Biochemist: The target is an ACT domain-containing protein from Verrucomicrobiota: MAVASTTEKLNSPQVRQFSVFLQNKVGALLEIVRLLDENNIIVLALSIAESYESAISRIIVSDPDRTQELFLENGIPHSSCDLMVVELADGPGDLSKLLAALLMAEVNVHFSYPLLVRPRGRAVLALHVDDIECATSVLLGESFKLLTQGDLSR

The starting design is a 67-residue minibinder: SSRLEREKEDLKEYMRDFLRAVYPGFDEEVFEEFWEEEREEIVEIFREMPDRVEHKALLKYLEFLER

Folding the sequences together gives this model.
Amino acid sequence: MAVASTTEKLNSPQVRQFSVFLQNKVGALLEIVRLLDENNIIVLALSIAESYESAISRIIVSDPDRTQELFLENGIPHSSCDLMVVELADGPGDLSKLLAALLMAEVNVHFSYPLLVRPRGRAVLALHVDDIECATSVLLGESFKLLTQGDLSR
Amino acid sequence: SSRLEREKEDLKEYMRDFLRAVYPGFDEEVFEEFWEEEREEIVEIFREMPDRVEHKALLKYLEFLER
């Protein structure tokens, strides 16, 4: 973390993900997306993990603080976590390089998914890892660009 | 008119790939019906609010599935 000591929050590349439990998959997802749309909040990423009769929707949004308020106000069961968002400058070669770097550093990736948007014209990947400080150091050392919540909210 | 039709086809393929990627229940036949009904509005959204088109298309697709 030596790179980000004075602006740790802004240079700590943590992006808020919400996990929303979907009991009625299509209907519950529609309610969430409609709620966000009505409040001018953009869904930047969506990944659905299914289990038995339910699903968990992982979402990244343009305004996480407001989204949390809306979820609480509307009684929407949810949790959140911080994850990394990494630019992939050029296709499959960058993905392989990213995965190799994390593997050599013994960083476990719990899950990953692409974002729906390309903030700088490049594909971006969300990563949830066990050791975000180690992952940050490794990926910055390999010259990857890590995006902040502020980068995504513009 | 021929240029407009090409733009609609390019956007259609983009939307197909997008919805297939984000929604596990994606069905090709349902998408074709969805596109037939919504393409004019989605094209308009793309032209007027290109940074919101994925979000708006997802909303419309989910609304279509609920019918």

How does it sit?

Structural biologist: Every structure and outcome here is computed rather than measured. The binder's third helix lies along a target helix, with L59 and L62 against a hydrophobic patch around target V33. Binder H55 and K56 engage target D37, and E63 pairs with target R34. The first helix and following loop reach target L46, I48 and L116.

Biochemist: Does L65K give the target a stronger partner than the starting design?

Structural biologist: No, an equivalent one in the prediction. Binder L65 only grazes target V26, and lysine makes no lasting contact, so little seems at stake. The start remains the parent, the design each edit builds on.

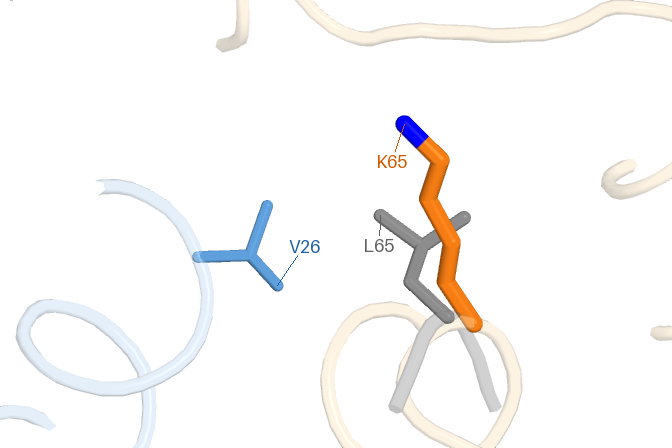
L65K near target V26, with the old side chain gray, the new one orange and target residues blue. Each close-up shows one of several predicted models, with close polar atoms joined by dashes; the description keeps to bonds found in a majority of the models.

Biochemist: Is the E44R mutant going to bind worse?

Structural biologist: No, it is predicted to bind better, and becomes the parent. Neither side chain at this second-helix position holds a target contact, but binder Y23 now rests on target V26. The charge reversal probably acts indirectly.

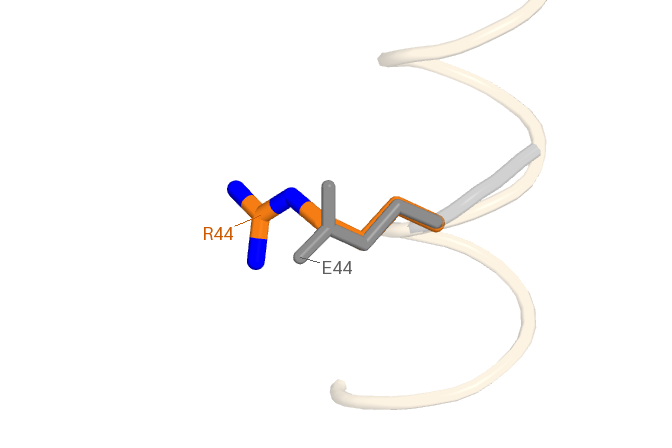
E44R, with no target residue near enough to draw.

Biochemist: What would you expect from E54D?

Structural biologist: Expect weaker binding, likely, so we keep the parent. Both acids just brush target L116, yet binder Y14 and H55 lose hydrogen bonds to the L116 backbone and D37, and binder L58 leaves target L46. The shorter side chain may unsettle its surroundings.

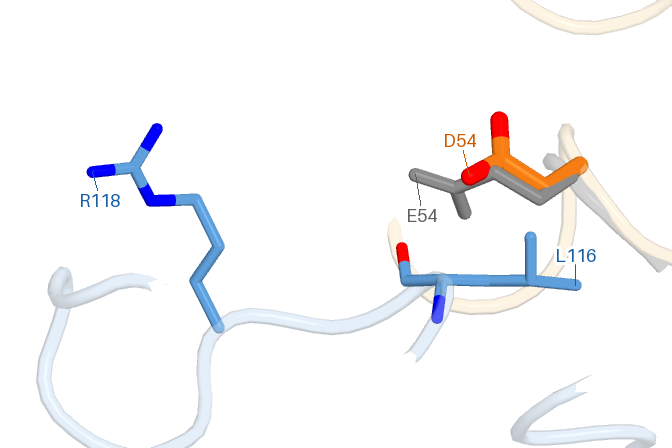
E54D beside target L116 and R118.

Biochemist: What happens with Y14W, P24Y and E54D together?

Structural biologist: Predicted binding gets weaker, with no reliable placement of the binder. In the parent, Y14 bonds to the target's L116 backbone and P24 sits against target I48 and E50. E54D is unfavorable alone, so we can't judge the two aromatics.

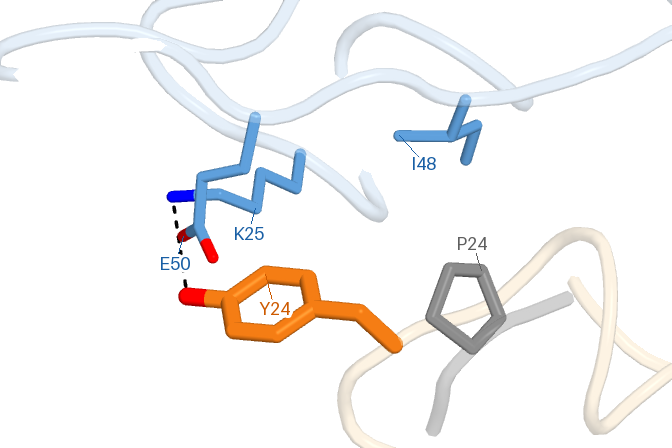
P24Y near target K25, I48 and E50.

Biochemist: Does L65M make the binder less sticky?

Structural biologist: Yes, less sticky in the model. This parent's L65 lies against target V26, while methionine doesn't. Binder Y23 gains target L29, but Y14 loses its hydrogen bond and L58 its contact with target L46. Lysine was tolerated here earlier, so leaving V26 is an incomplete explanation.

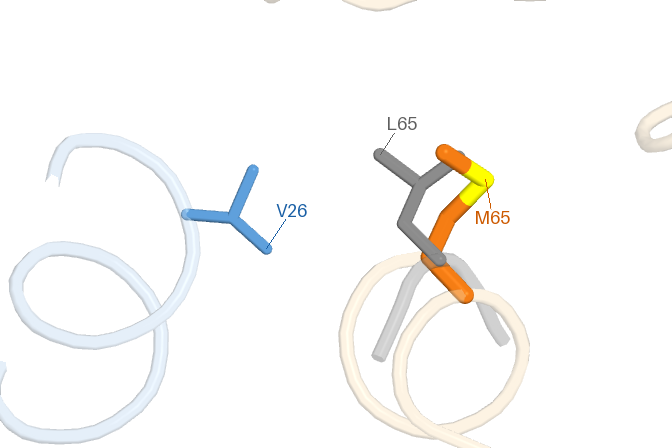
L65M beside target V26.

Biochemist: Does P24L make a stronger partner?

Structural biologist: No, a weaker one, as modelled. Proline fits against target I48 and E50, whereas leucine only skims target K25 and E50, though binder H55 gains target L36. Proline's compact, rigid ring may hold this loop in place.

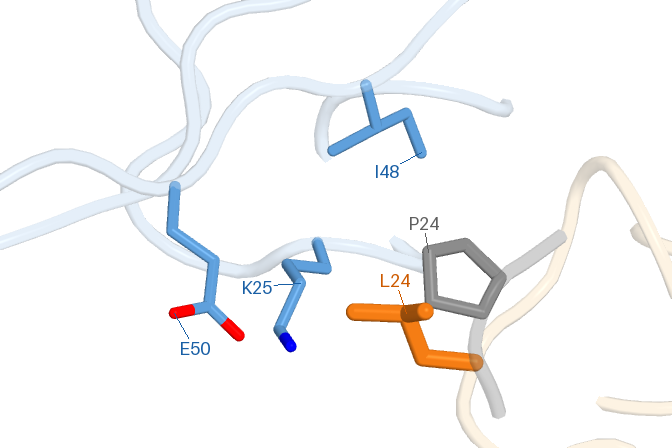
P24L among target K25, I48 and E50.

Biochemist: Will F18I, L59E and E63K together bind worse?

Structural biologist: Yes, the prediction is worse. Binder I18 keeps target L116. E59 forms a salt bridge with target R34 but sits near the negative D37, and K63 replaces a bridge to R34 with two neighboring positive charges. Despite some new contacts, binder H55 and E66 lose hydrogen bonds to target D37 and G27. Repulsion is plausible, but no edit is isolated.

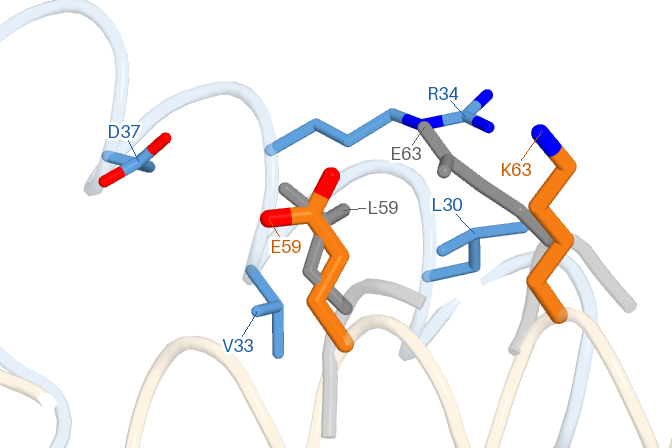
L59E and E63K facing target L30, V33, R34 and D37.

Biochemist: What should I expect from K56N?

Structural biologist: Weaker binding, probably. Lysine forms a salt bridge with target D37; the shorter, neutral asparagine has no stable contact. Binder Y14's hydrogen bond also goes. The charge pair seems to matter.

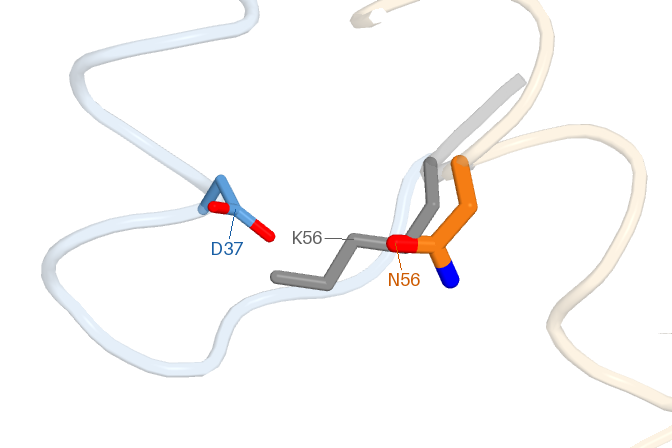
K56N near target D37.

Biochemist: What happens with F18I alone?

Structural biologist: Predicted binding improves greatly, making this the parent. Isoleucine touches target L116 as phenylalanine did, but binder V22, E54 and L58 gain contacts with target L116, V117 and V43, respectively. The smaller side chain may let the helices settle closer. That points to L59E, E63K or both for the earlier triple mutant's loss.

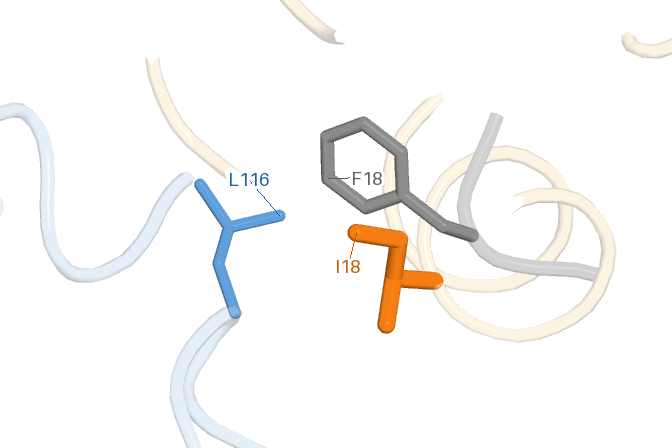
F18I against target L116.

Biochemist: Is the P24R mutant less sticky?

Structural biologist: Yes, far less, by prediction. Proline nestles against target I48, which the long, charged arginine hardly reaches. Again the loop seems to prefer the ring.

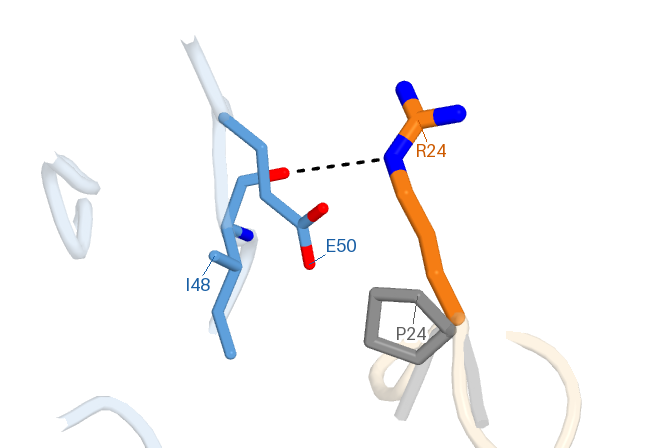
P24R near target I48 and E50.

Biochemist: Do P24W, K56N and L58I give a stronger partner?

Structural biologist: No, a much weaker one in the model. Tryptophan hydrogen-bonds to target N24 and adds K25 and L29 contacts. But N56 loses the D37 salt bridge, I58 trades target V43 for L116, and binder V22 and E54 lose the contacts gained with F18I. New contacts need not mean a better fit, though we can't apportion blame.

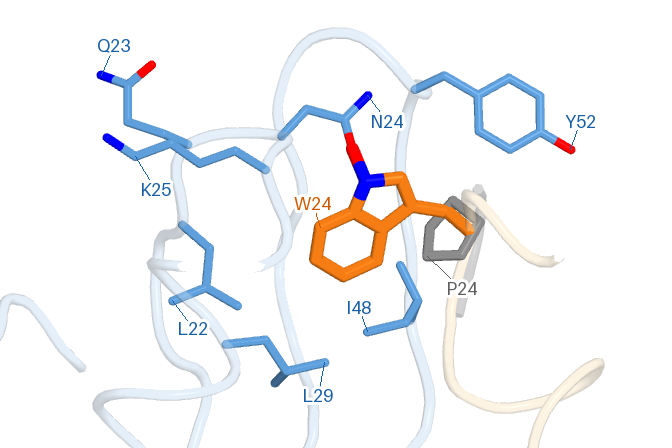
P24W near target N24, K25, L29 and I48, with the old binder laid onto the new pose.

Biochemist: Is D51E going to bind worse?

Structural biologist: No, about equally, the prediction says, so the parent stays. Aspartate grazes target I42 and R154, and glutamate only I42. The charge is preserved at a marginal position.

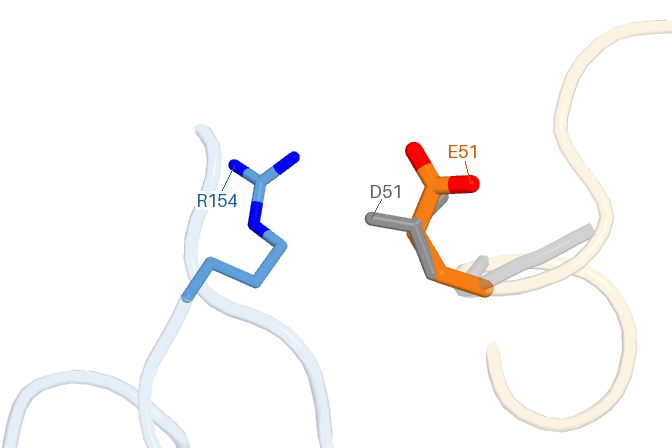
D51E near target R154.

Biochemist: What would you expect of H55Y?

Structural biologist: Expect much weaker binding, with no dependable pose. Histidine hydrogen-bonds to target D37 and the V43 backbone while lying against I42. Tyrosine is longer and lacks the two ring nitrogens, so it probably cannot reproduce that arrangement.

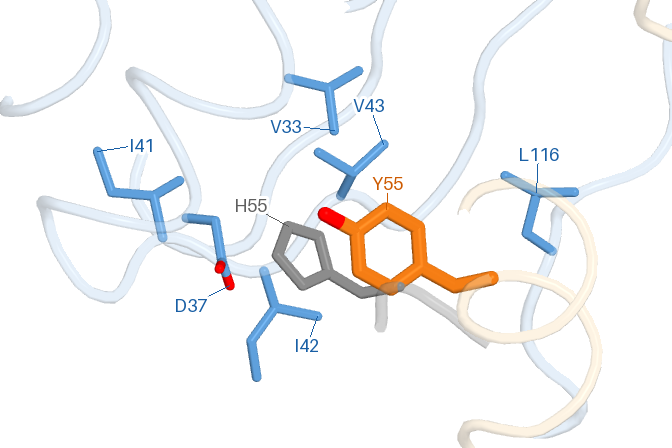
H55Y among target V33, D37, I42 and V43.

Biochemist: What happens if we go with V22F?

Structural biologist: Predicted binding is roughly unchanged, and we keep valine. Phenylalanine retains target L46 and loses L116, while binder L58 picks up target V33, perhaps an even trade.

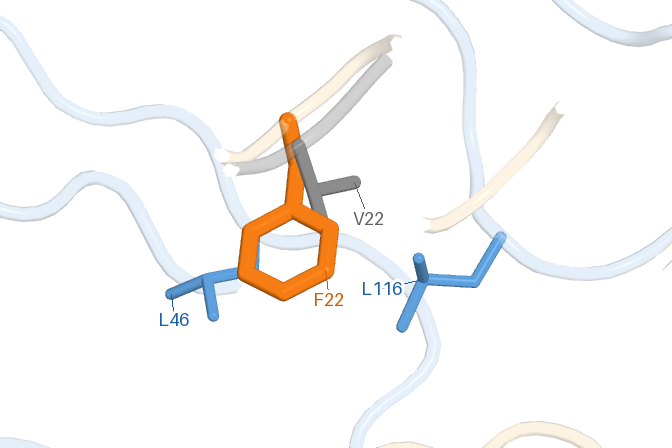
V22F beside target L46 and L116.

Biochemist: Does E54Q make it less sticky?

Structural biologist: Yes, far less in the model. Glutamate lies against target L116 and V117; glutamine keeps only L116. With the aspartate result, this suggests both length and charge matter, although no salt bridge to the target explains it.

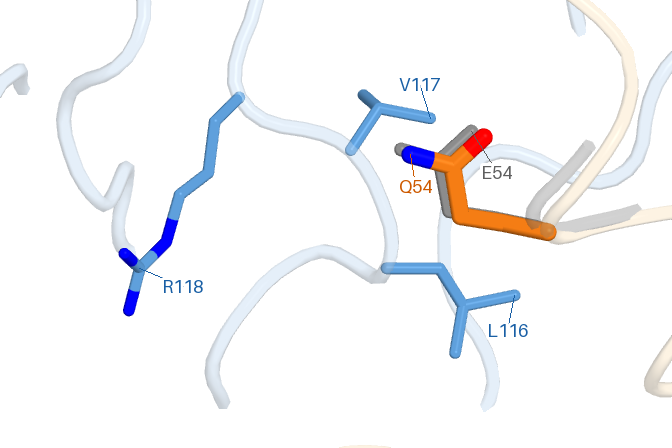
E54Q near target L116, V117 and R118.

Biochemist: Do E54Q, L62I and E63G make a stronger partner?

Structural biologist: No, a far weaker one is predicted, with no convincing pose. The parent's L62 covers target L29, L30 and V33, and glycine cannot replace E63's bridge to R34. But E54Q alone is very costly, so the other edits' effects are unknown.

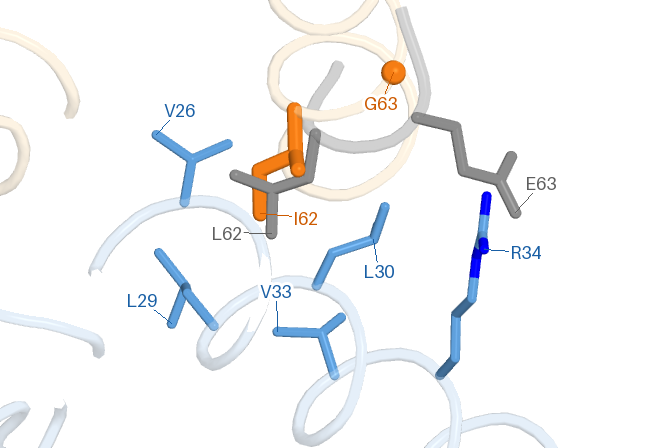
L62I and E63G facing target L29, L30, V33 and R34.

Biochemist: Will Y14H, Y23F and V43F, all on the binder, make it bind worse?

Structural biologist: No, better by prediction, and all three enter the parent. H14 stays against target R118 but loses the L116 backbone bond. Without its hydroxyl, residue 23 moves from target V26 to I48, another hydrophobic partner. Binder position 43 has no lasting target contact either way, and V22 leaves target L116. No single edit can take the credit.

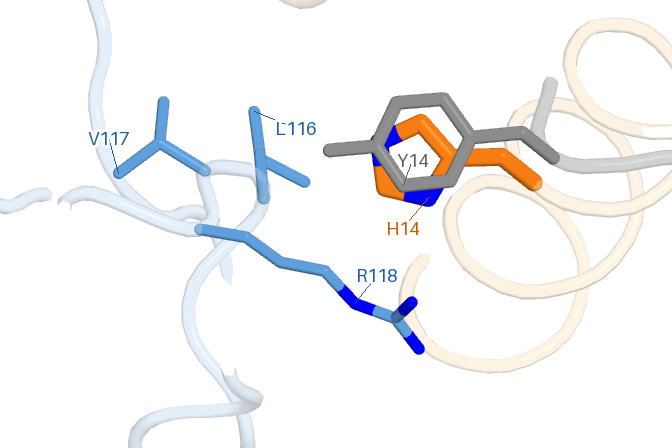
Y14H beside target L116, V117 and R118.

Biochemist: What would you expect from E66D?

Structural biologist: Expect roughly unchanged binding, so glutamate stays. The shorter aspartate keeps target L30 but loses V26 and the hydrogen bond to the G27 backbone. Those contacts near the binder's end appear dispensable.

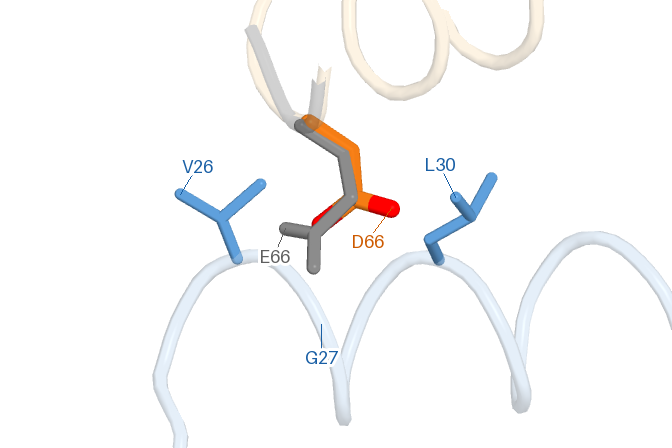
E66D near target V26, G27 and L30.

Biochemist: Which design is best overall?

Structural biologist: The one carrying Y14H, F18I, Y23F, V43F and E44R. Its modelled interface is confident, and it is predicted to bind far better than the start.

Its sequence is: SSRLEREKEDLKEHMRDILRAVFPGFDEEVFEEFWEEEREEIFRIFREMPDRVEHKALLKYLEFLER

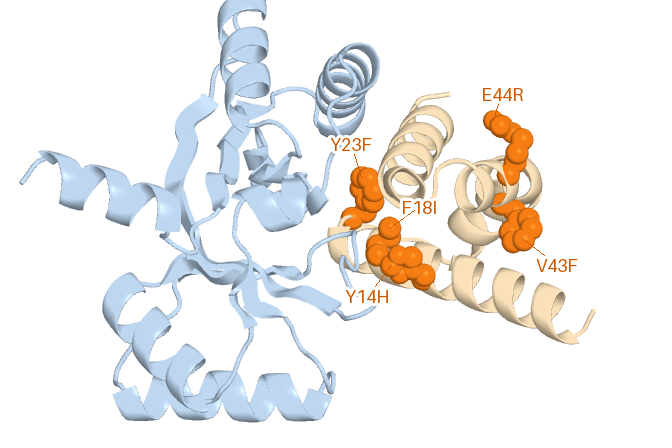
The final complex, target pale blue and binder pale orange, with side chains that differ from the start as orange spheres.

Biochemist: So what does this target want from a binder?

Structural biologist: The predictions favor histidine at binder 55 and lysine at 56 for target D37, and glutamate at 54 against target L116 and V117. They prefer isoleucine to phenylalanine at 18, and proline at 24 against target I48. The best design also keeps leucines at 58, 59 and 62 on the hydrophobic surface and E63 opposite target R34, though these are never changed singly. Arginine at 44 helps without a direct contact, while 22, 51 and 66 tolerate the edits tried. Avoid larger side chains at 24 and 55, shortening or neutralizing 54, losing the charge at 56, methionine at 65 and, probably, like charges facing target R34 or D37.